# A nanobody against the helical face of a DUF465 protein

This site posed a problem of mixed chemistry. On the helices of the target, a DUF465 domain-containing protein from Azospirillaceae, acidic side chains and arginines lay among leucines, alanines and aromatic rings. A binder had to cover nonpolar surface without burying unpaired charges.

Target sequence: MSDKLRHVVERFPDLEEMIKQHSADNRFFRSLCEDYGEAVEILRGWEASNSGRRSKRTAACRALIADLEQEILLELQSRIDGV

Starting nanobody (VHH): EVQLVESGGGLVQPGGSLRLSCAASGRTLRHLLSAWYRQAPGKGRELVAGISFRGDTNYADSVKGRFTISRDNAKNTLYLQMNSLRPEDTAVYYCAAILSVDFASLLNPNNPRLYWGQGTLVTVSS

Computed backbone of the complex, before any changes:
């Protein structure tokens, strides 16, 4: 049931409790965490590929992951600030 | 889970313009590969235009120079501006999205990971 948060918690282990709590309270944040997990799995798939387009796909996927990480951290900061 | 709702379809004369909107909820479009498809009566669903999470666009040859896809992340809305409309543009237009970094993900409309709207009818007729 919390498998959908696994990759986010692995990435930010010191924030595990806040991630779990905010994900339960906020559907938008839950969706960000699910997107992050899917993006990580997509990246792992391309890293295992022998495709000639592997390097371009990996770079695009890392950019997507970085954007998602930034949004996740901004959402958690907003929760801390209470506003 | 993303929900997509198209609007803006209607009857328009040849040479006219129309702007389609697709409002998204449940997930932000900012991180998705988003697209418009169309399906004319008796034909298969075909890709019209796509826009990547980074803003790169791709168009079917039949609409290049006439249609423009865009996305407003603040409104979580995808648009298709259609100019110089022709009778052969008559179709039901569908909004679609998928978590992907590769436009090839749009080539098969039967890809089960695609999220779909319900469609909006565009009729181009005298």
């Amino acid at each position: 049931m919390s498998d959908k948060l696994r990759h986010v918690v692995e990435r930010f282990p010191d924030l595990e409790e806040m991630i779990k709590q905010h994900s339960a309270d906020n559907r938008f944040f839950r969706s960000l965490c699910e997107d992050y997990g899917e993006a990580v799995e997509i990246l792992r798939g391309w890293e295992a590929s022998n495709s000639g387009r592997r390097s371009k796909r990996t770079a695009a996927c890392r950019a997507l992951i970085a954007d998602l990480e930034q949004e996740i951290l901004l959402e958690l900061q907003s929760r801390i600030d209470g506003v | 889970e993303v929900q997509l709702v198209e609007s803006g379809g209607g009857l328009v004369q040849p040479g006219g313009s129309l702007r389609l909107s697709c409002a998204a909820s449940g997930r932000t479009l900012r991180h998705l590969l988003s697209a418009w498809y169309r399906q004319a009566p008796g034909k298969g669903r075909e890709l019209v235009a796509g826009i990547s999470f980074r803003g790169d666009t791709n168009y079917a040859d039949s609409v290049k120079g006439r249609f423009t896809i865009s996305r407003d992340n603040a409104k979580n809305t995808l648009y298709l501006q259609m100019n110089s409309l022709r009778p052969e543009d008559t179709a039901v237009y569908y909004c679609a999205a998928i978590l992907s970094v590769d436009f090839a993900s749009l080539l098969n409309p039967n890809n089960p990971r695609l999220y779909w709207g319900q469609g909006t009818l565009v009729t181009v007729s005298s």

Numbering runs sequentially along each chain and follows no antibody scheme. All structures and binding effects were computational predictions, and none was measured.

## CDR3 and CDR2

Binder mutation Leu99→Ser, in CDR3, was predicted to come out behind the starting design, which remained the running best. Neither could be placed reliably on the target, so no contacts explained the cost of the small polar side chain.

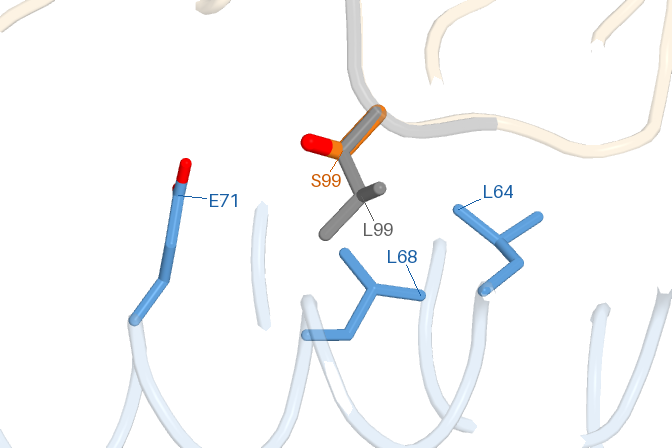
Leu99→Ser near target Leu64, Leu68 and Glu71, with the old binder laid onto the new pose, the old side chain gray, the new one orange and target residues blue. Here and below, any dashes link polar atoms that lie close in one sampled model; the text counts only contacts that most of the models share.

The Arg54→Gln candidate was set against the running best, and its computed binding was far superior. The binder now took a defined pose, although Gln54, in CDR2, only grazed target Ala60 and Ala63. So little contact suggested that the benefit lay in removing arginine's bulk or charge. Gln54 was carried forward.

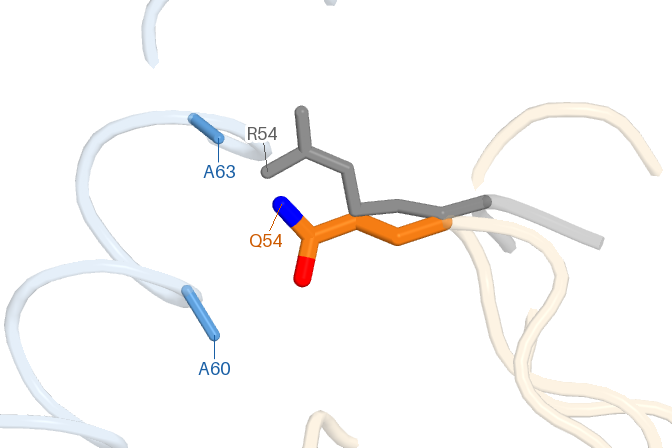
Arg54→Gln beside target Ala60 and Ala63.

## Around target Asp35

Benchmarked against the running best, Leu32→Tyr ranked higher for predicted binding and was kept. Leucine at this CDR1 position had made no lasting contact, whereas tyrosine lay against target Asp35 and hydrogen-bonded to it, a pairing that suits a phenol and a carboxylate. Binder Arg27 also gained packing and a hydrogen bond with target Ser31, and a salt bridge to target Glu34.

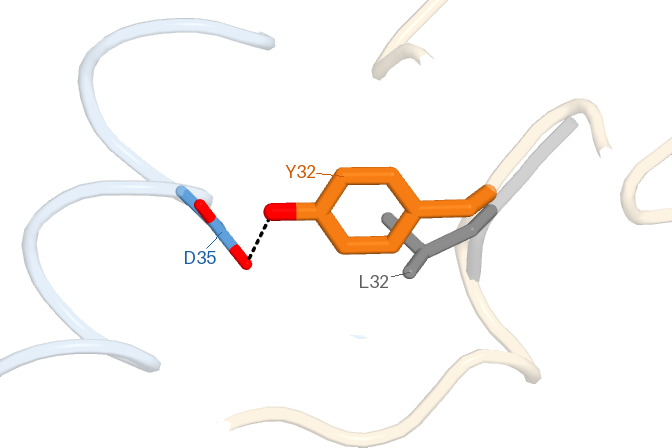
Leu32→Tyr beside target Asp35.

The binder was changed by Leu99→Val, and a predicted impairment followed. Valine kept leucine's packing against target Asp35 and Glu38 and added Ala39. Elsewhere, binder Glu1 gained a backbone hydrogen bond to target Ser31, while binder Arg27 traded its polar bonds to target Ser31 and Glu34 for contact with target Leu32. Those losses may have outweighed the gains, and Leu99 stayed.

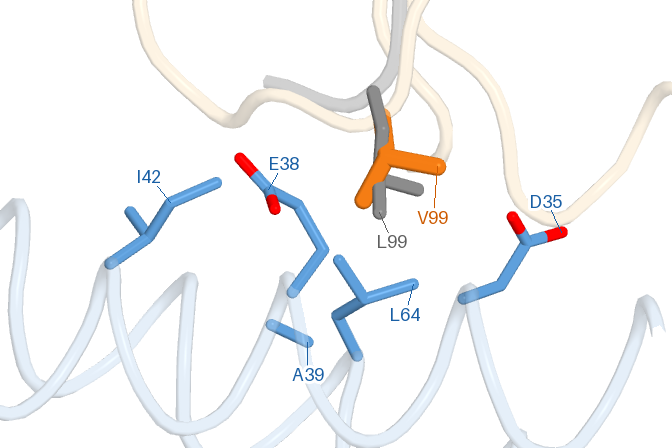
Leu99→Val among target Asp35, Glu38, Ala39, Ile42 and Leu64.

## CDR1 and target Asp67 and Glu71

For Arg30→His, the prediction came down to this: about the same binding. Arginine's salt bridge to target Asp67 gave way to hydrogen bonds with Asp67 and Glu71, and binder His31 settled against target Glu71. One set of polar contacts apparently compensated for the other, and Arg30 stayed.

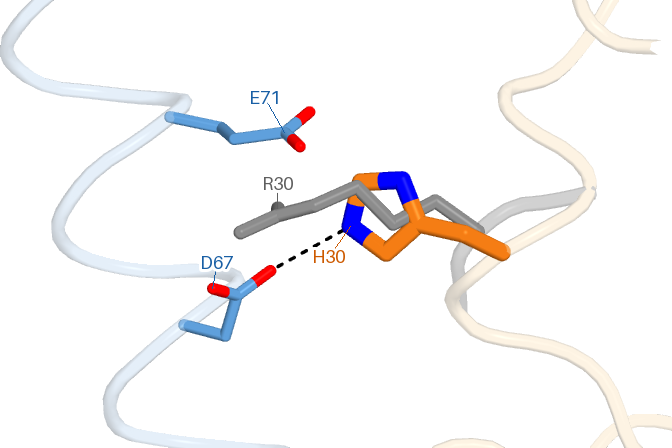
Arg30→His beside target Asp67 and Glu71.

Next came Arg27→Tyr/His31→Arg, which improved modelled binding. Binder His31 had hydrogen-bonded to target Asp67 and Glu71; arginine formed salt bridges with both while still resting on target Leu64 and Leu68. Tyr27 held no stable contact, giving up Arg27's links to target Ser31, Glu34 and Asp35, and binder Thr28 lost its packing against target Phe28. This candidate alone could not apportion the credit. Both mutations were carried forward.

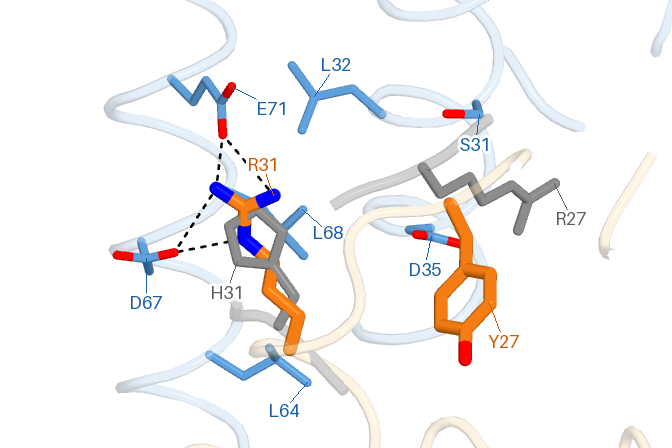
Arg27→Tyr/His31→Arg with target Ser31, Asp35, Leu64, Asp67, Leu68 and Glu71.

## Binder positions 99, 32 and 31

Leu99→Ile was expected to come out far behind the running best. Like valine, isoleucine touched target Ala39 as well as Asp35 and Glu38, but packing was lost between binder Phe53 and target Asp67, and between binder Asp102 and target Arg57. Both substitutes branch next to the backbone, which may have shifted how the binder sat.

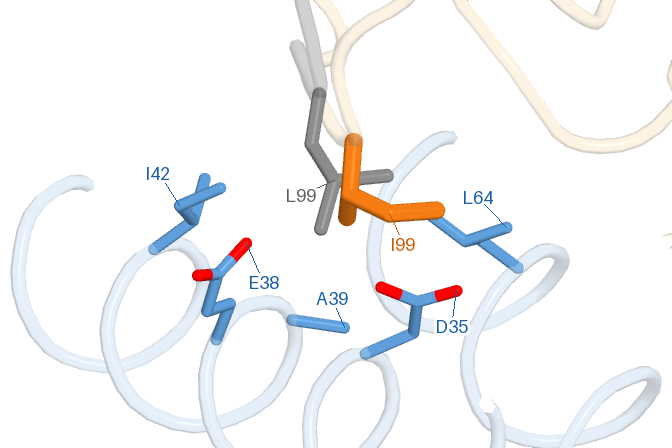
Leu99→Ile among target Asp35, Glu38, Ala39, Ile42 and Leu64.

Set against the running best, Tyr32→Lys was far inferior in computed binding. Lysine made a salt bridge to target Asp35 but lacked the ring's packing. Binder Val101 lost contact with target Arg57, although binder Arg31 and Leu99 gained packing against target Glu71 and Leu64, respectively. Complementary charge seemed a poor substitute for tyrosine's shape and hydroxyl.

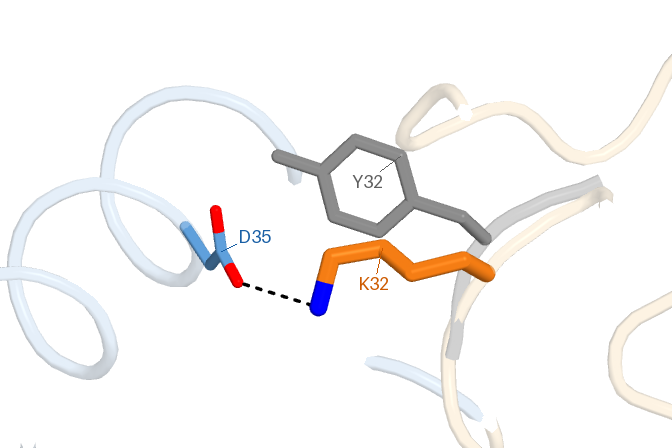
Tyr32→Lys beside target Asp35.

Arg31→His/Tyr32→Pro ranked far lower than the running best for predicted binding. Histidine hydrogen-bonded to target Asp67 in place of arginine's salt bridges, and proline let go of target Asp35. Binder Asp102 lost packing against target Arg57, while binder Arg30 reached target Glu71 and binder Leu99 met target Ala39. Proline, which donates no hydrogen bond and restricts the backbone, was a plausible cause, though not an isolated one.

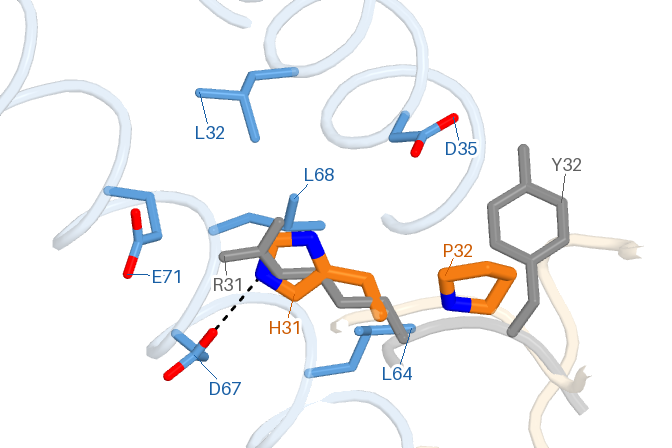
Arg31→His/Tyr32→Pro with target Asp35, Leu64, Asp67, Leu68 and Glu71.

When the binder was changed by Arg31→His alone, no net effect on binding was predicted. Histidine stayed against target Leu64 and Leu68 and hydrogen-bonded to Asp67, while binder Arg30 picked up a salt bridge to target Glu71, perhaps compensating. This pointed to Pro32 as the cause of the preceding loss. It also suggested that Arg27→Tyr had supplied the earlier gain, for reasons the contacts did not show. Arg31 stayed.

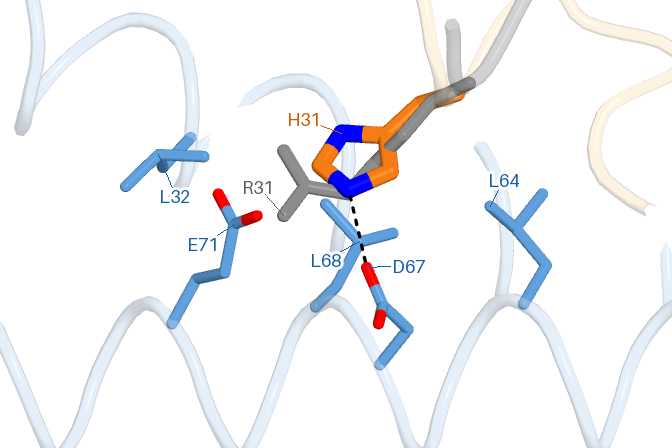
Arg31→His among target Leu32, Leu64, Asp67, Leu68 and Glu71.

## CDR3 at target Arg57, Ala60 and Cys61

The prediction for Val101→Tyr was simple: far worse binding. Valine had nestled against target Arg57, Ala60 and Cys61, and with tyrosine no dependable pose emerged. The ring was probably too large for that space.

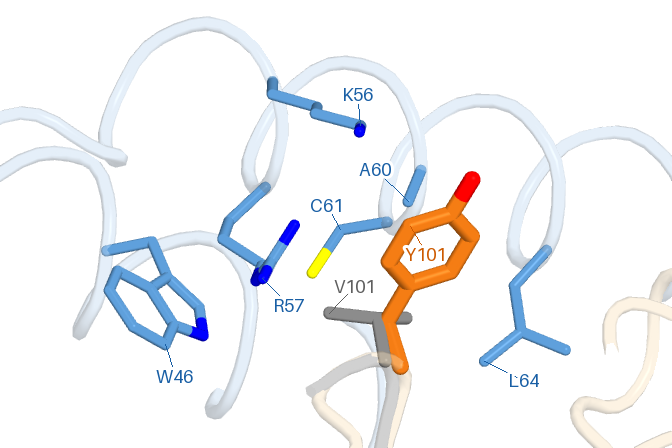
Val101→Tyr laid onto the earlier design's pose, near target Trp46, Arg57, Ala60 and Cys61.

Next was Arg31→His/Val101→Phe, which greatly worsened modelled binding. The binder's placement became uncertain, leaving no contacts to compare. Since His31 alone had been tolerated, the likely cause was again an aromatic ring where valine had fitted.

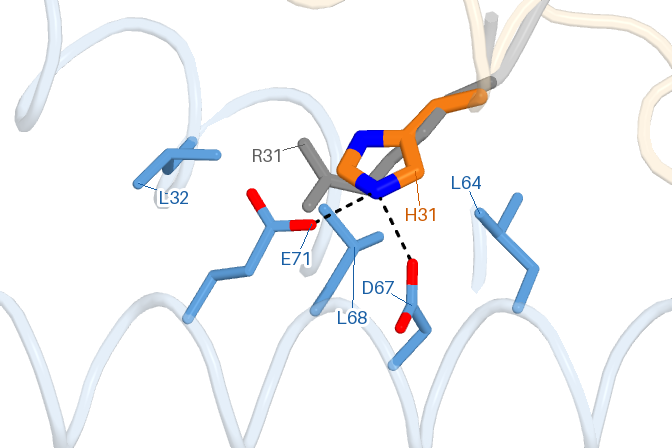
The Arg31→His mutation of this pair, with target Leu32, Leu64, Asp67, Leu68 and Glu71.

## Around target Asp35 and Glu38

Tyr32→Phe was predicted to fall far behind the running best. Only a hydroxyl was removed, yet the complex no longer took a clear arrangement. The hydrogen bond to target Asp35 therefore seemed important, and together with the lysine result this implied that the position needed both ring and donor.

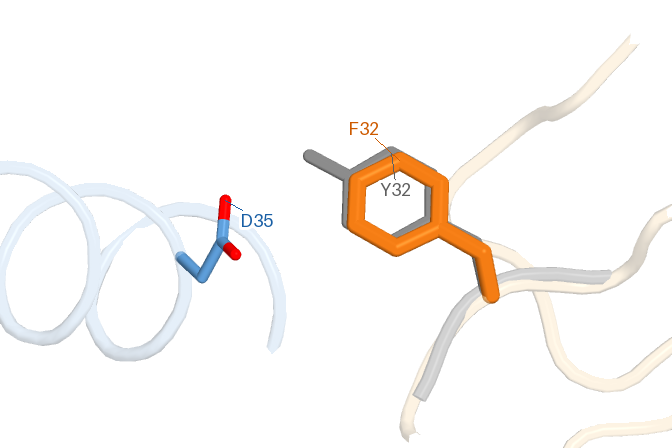
Tyr32→Phe laid onto the earlier design's pose, beside target Asp35.

Leu99→Gln was compared with the running best, and its computed binding proved far inferior. Leucine had rested against target Asp35 and Glu38, whereas the glutamine candidate could not be placed with confidence. Despite the acidic neighbours, this position apparently called for nonpolar packing, consistent with the serine result.

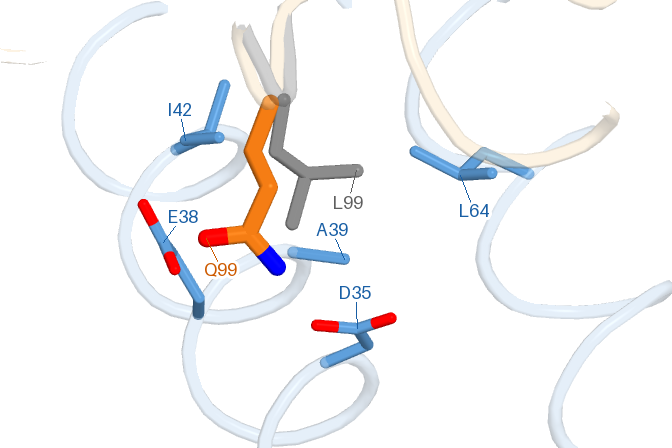
Leu99→Gln laid onto the earlier design's pose, among target Asp35, Glu38, Ala39, Ile42 and Leu64.

## Binder Asp102 and the neighbouring loops

Benchmarked against the running best, Arg30→Asn/Asp102→Phe ranked far lower for predicted binding. No reliable pose remained. The mutations removed the charges behind binder Arg30's salt bridge to target Asp67 and binder Asp102's to target Arg57, and either loss could have mattered.

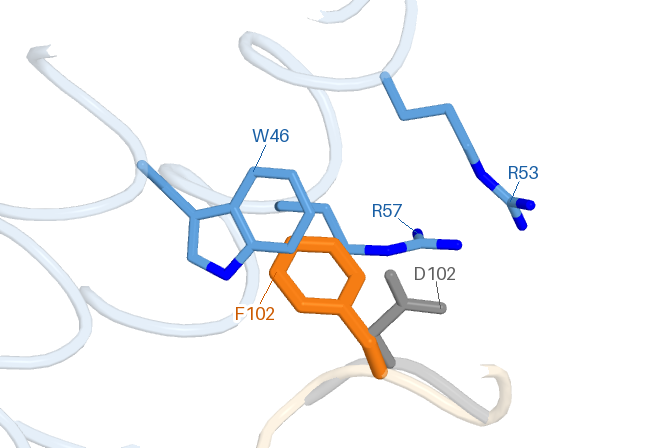
Asp102→Phe laid onto the earlier design's pose, near target Trp46, Arg53 and Arg57.

The binder was changed by Thr28→Leu/Tyr32→Lys, and a large predicted impairment followed. Leucine leaned on target Phe28, which threonine had only brushed, and lysine again paired with target Asp35. Binder Arg30 switched from target Asp67 to Glu71, and binder Val101 lost target Arg57. The added nonpolar contact did not rescue Lys32, which had already fared poorly alone.

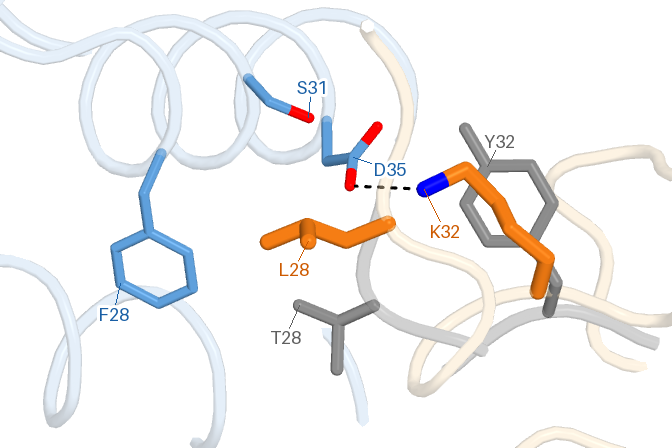
Thr28→Leu/Tyr32→Lys with target Phe28, Ser31 and Asp35.

For Phe53→Met/Asp102→Tyr, the computed verdict was far worse binding. Binder Phe53 had covered target Ala63, Leu64 and Asp67, and binder Asp102 had lain against target Trp46 and Arg57. The candidate had no trustworthy pose, and the effects of losing the flat ring and the carboxylate could not be separated.

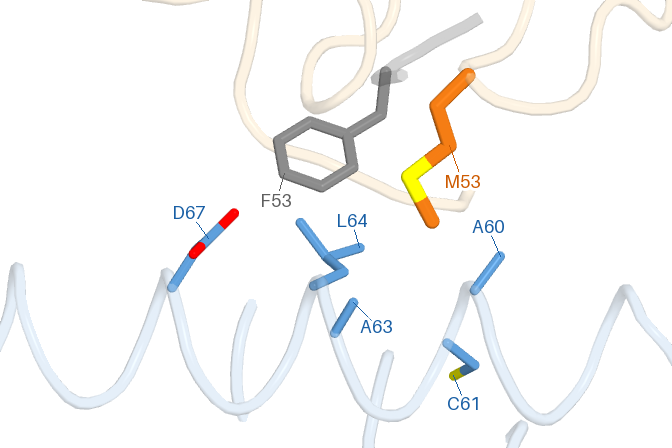
Phe53→Met among target Ala60, Cys61, Ala63, Leu64 and Asp67.

Then came Asp102→Trp, which sharply worsened predicted binding. A bulky neutral ring replaced the salt-bridge partner of target Arg57, and the pose became indeterminate. This single mutation suggested a need for small size, negative charge or both, in keeping with the paired mutations that had put aromatics here.

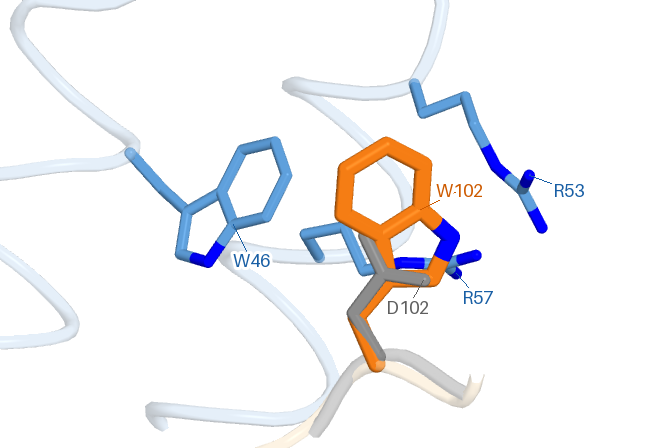
Asp102→Trp laid onto the earlier design's pose, near target Trp46, Arg53 and Arg57.

## The whole interface

The best design overall carried Arg27→Tyr/His31→Arg/Leu32→Tyr/Arg54→Gln. It ranked far above the start for predicted binding, and its interface was modelled with moderate confidence.

Final sequence: EVQLVESGGGLVQPGGSLRLSCAASGYTLRRYLSAWYRQAPGKGRELVAGISFQGDTNYADSVKGRFTISRDNAKNTLYLQMNSLRPEDTAVYYCAAILSVDFASLLNPNNPRLYWGQGTLVTVSS

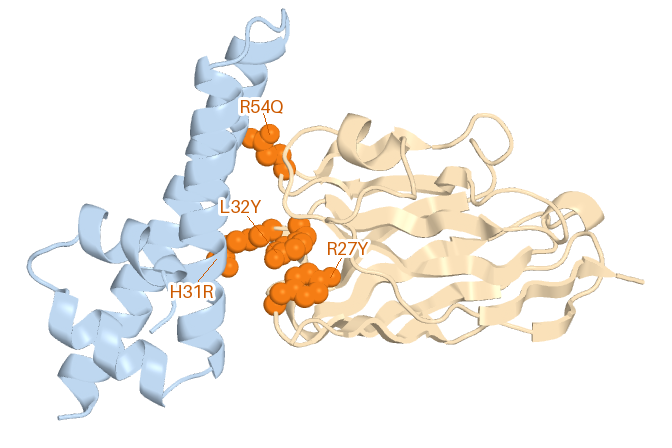
The final complex, with the target pale blue, the binder pale orange and side chains that differ from the start as orange spheres.

The predictions favored a binder that met the target's acids with well-placed donors and positive charges. Binder position 32 preferred tyrosine against target Asp35. Positions 30 and 31 each accepted arginine or histidine facing target Asp67 and Glu71. Binder Arg113, never varied, bridged to target Glu38, and binder Phe53, never varied alone, covered the patch around target Leu64. In CDR3, the favored residues were leucine at 99, compact valine at 101 and aspartate at 102, opposite target Arg57. At the margins, binder Gln54 and probably Tyr27 were preferable to arginine despite making little contact.

The predictions disfavored aromatic rings at binder positions 101 and 102, polar or β-branched residues at 99, and replacements for Tyr32 that gave up its ring or its hydroxyl, even in exchange for a salt bridge.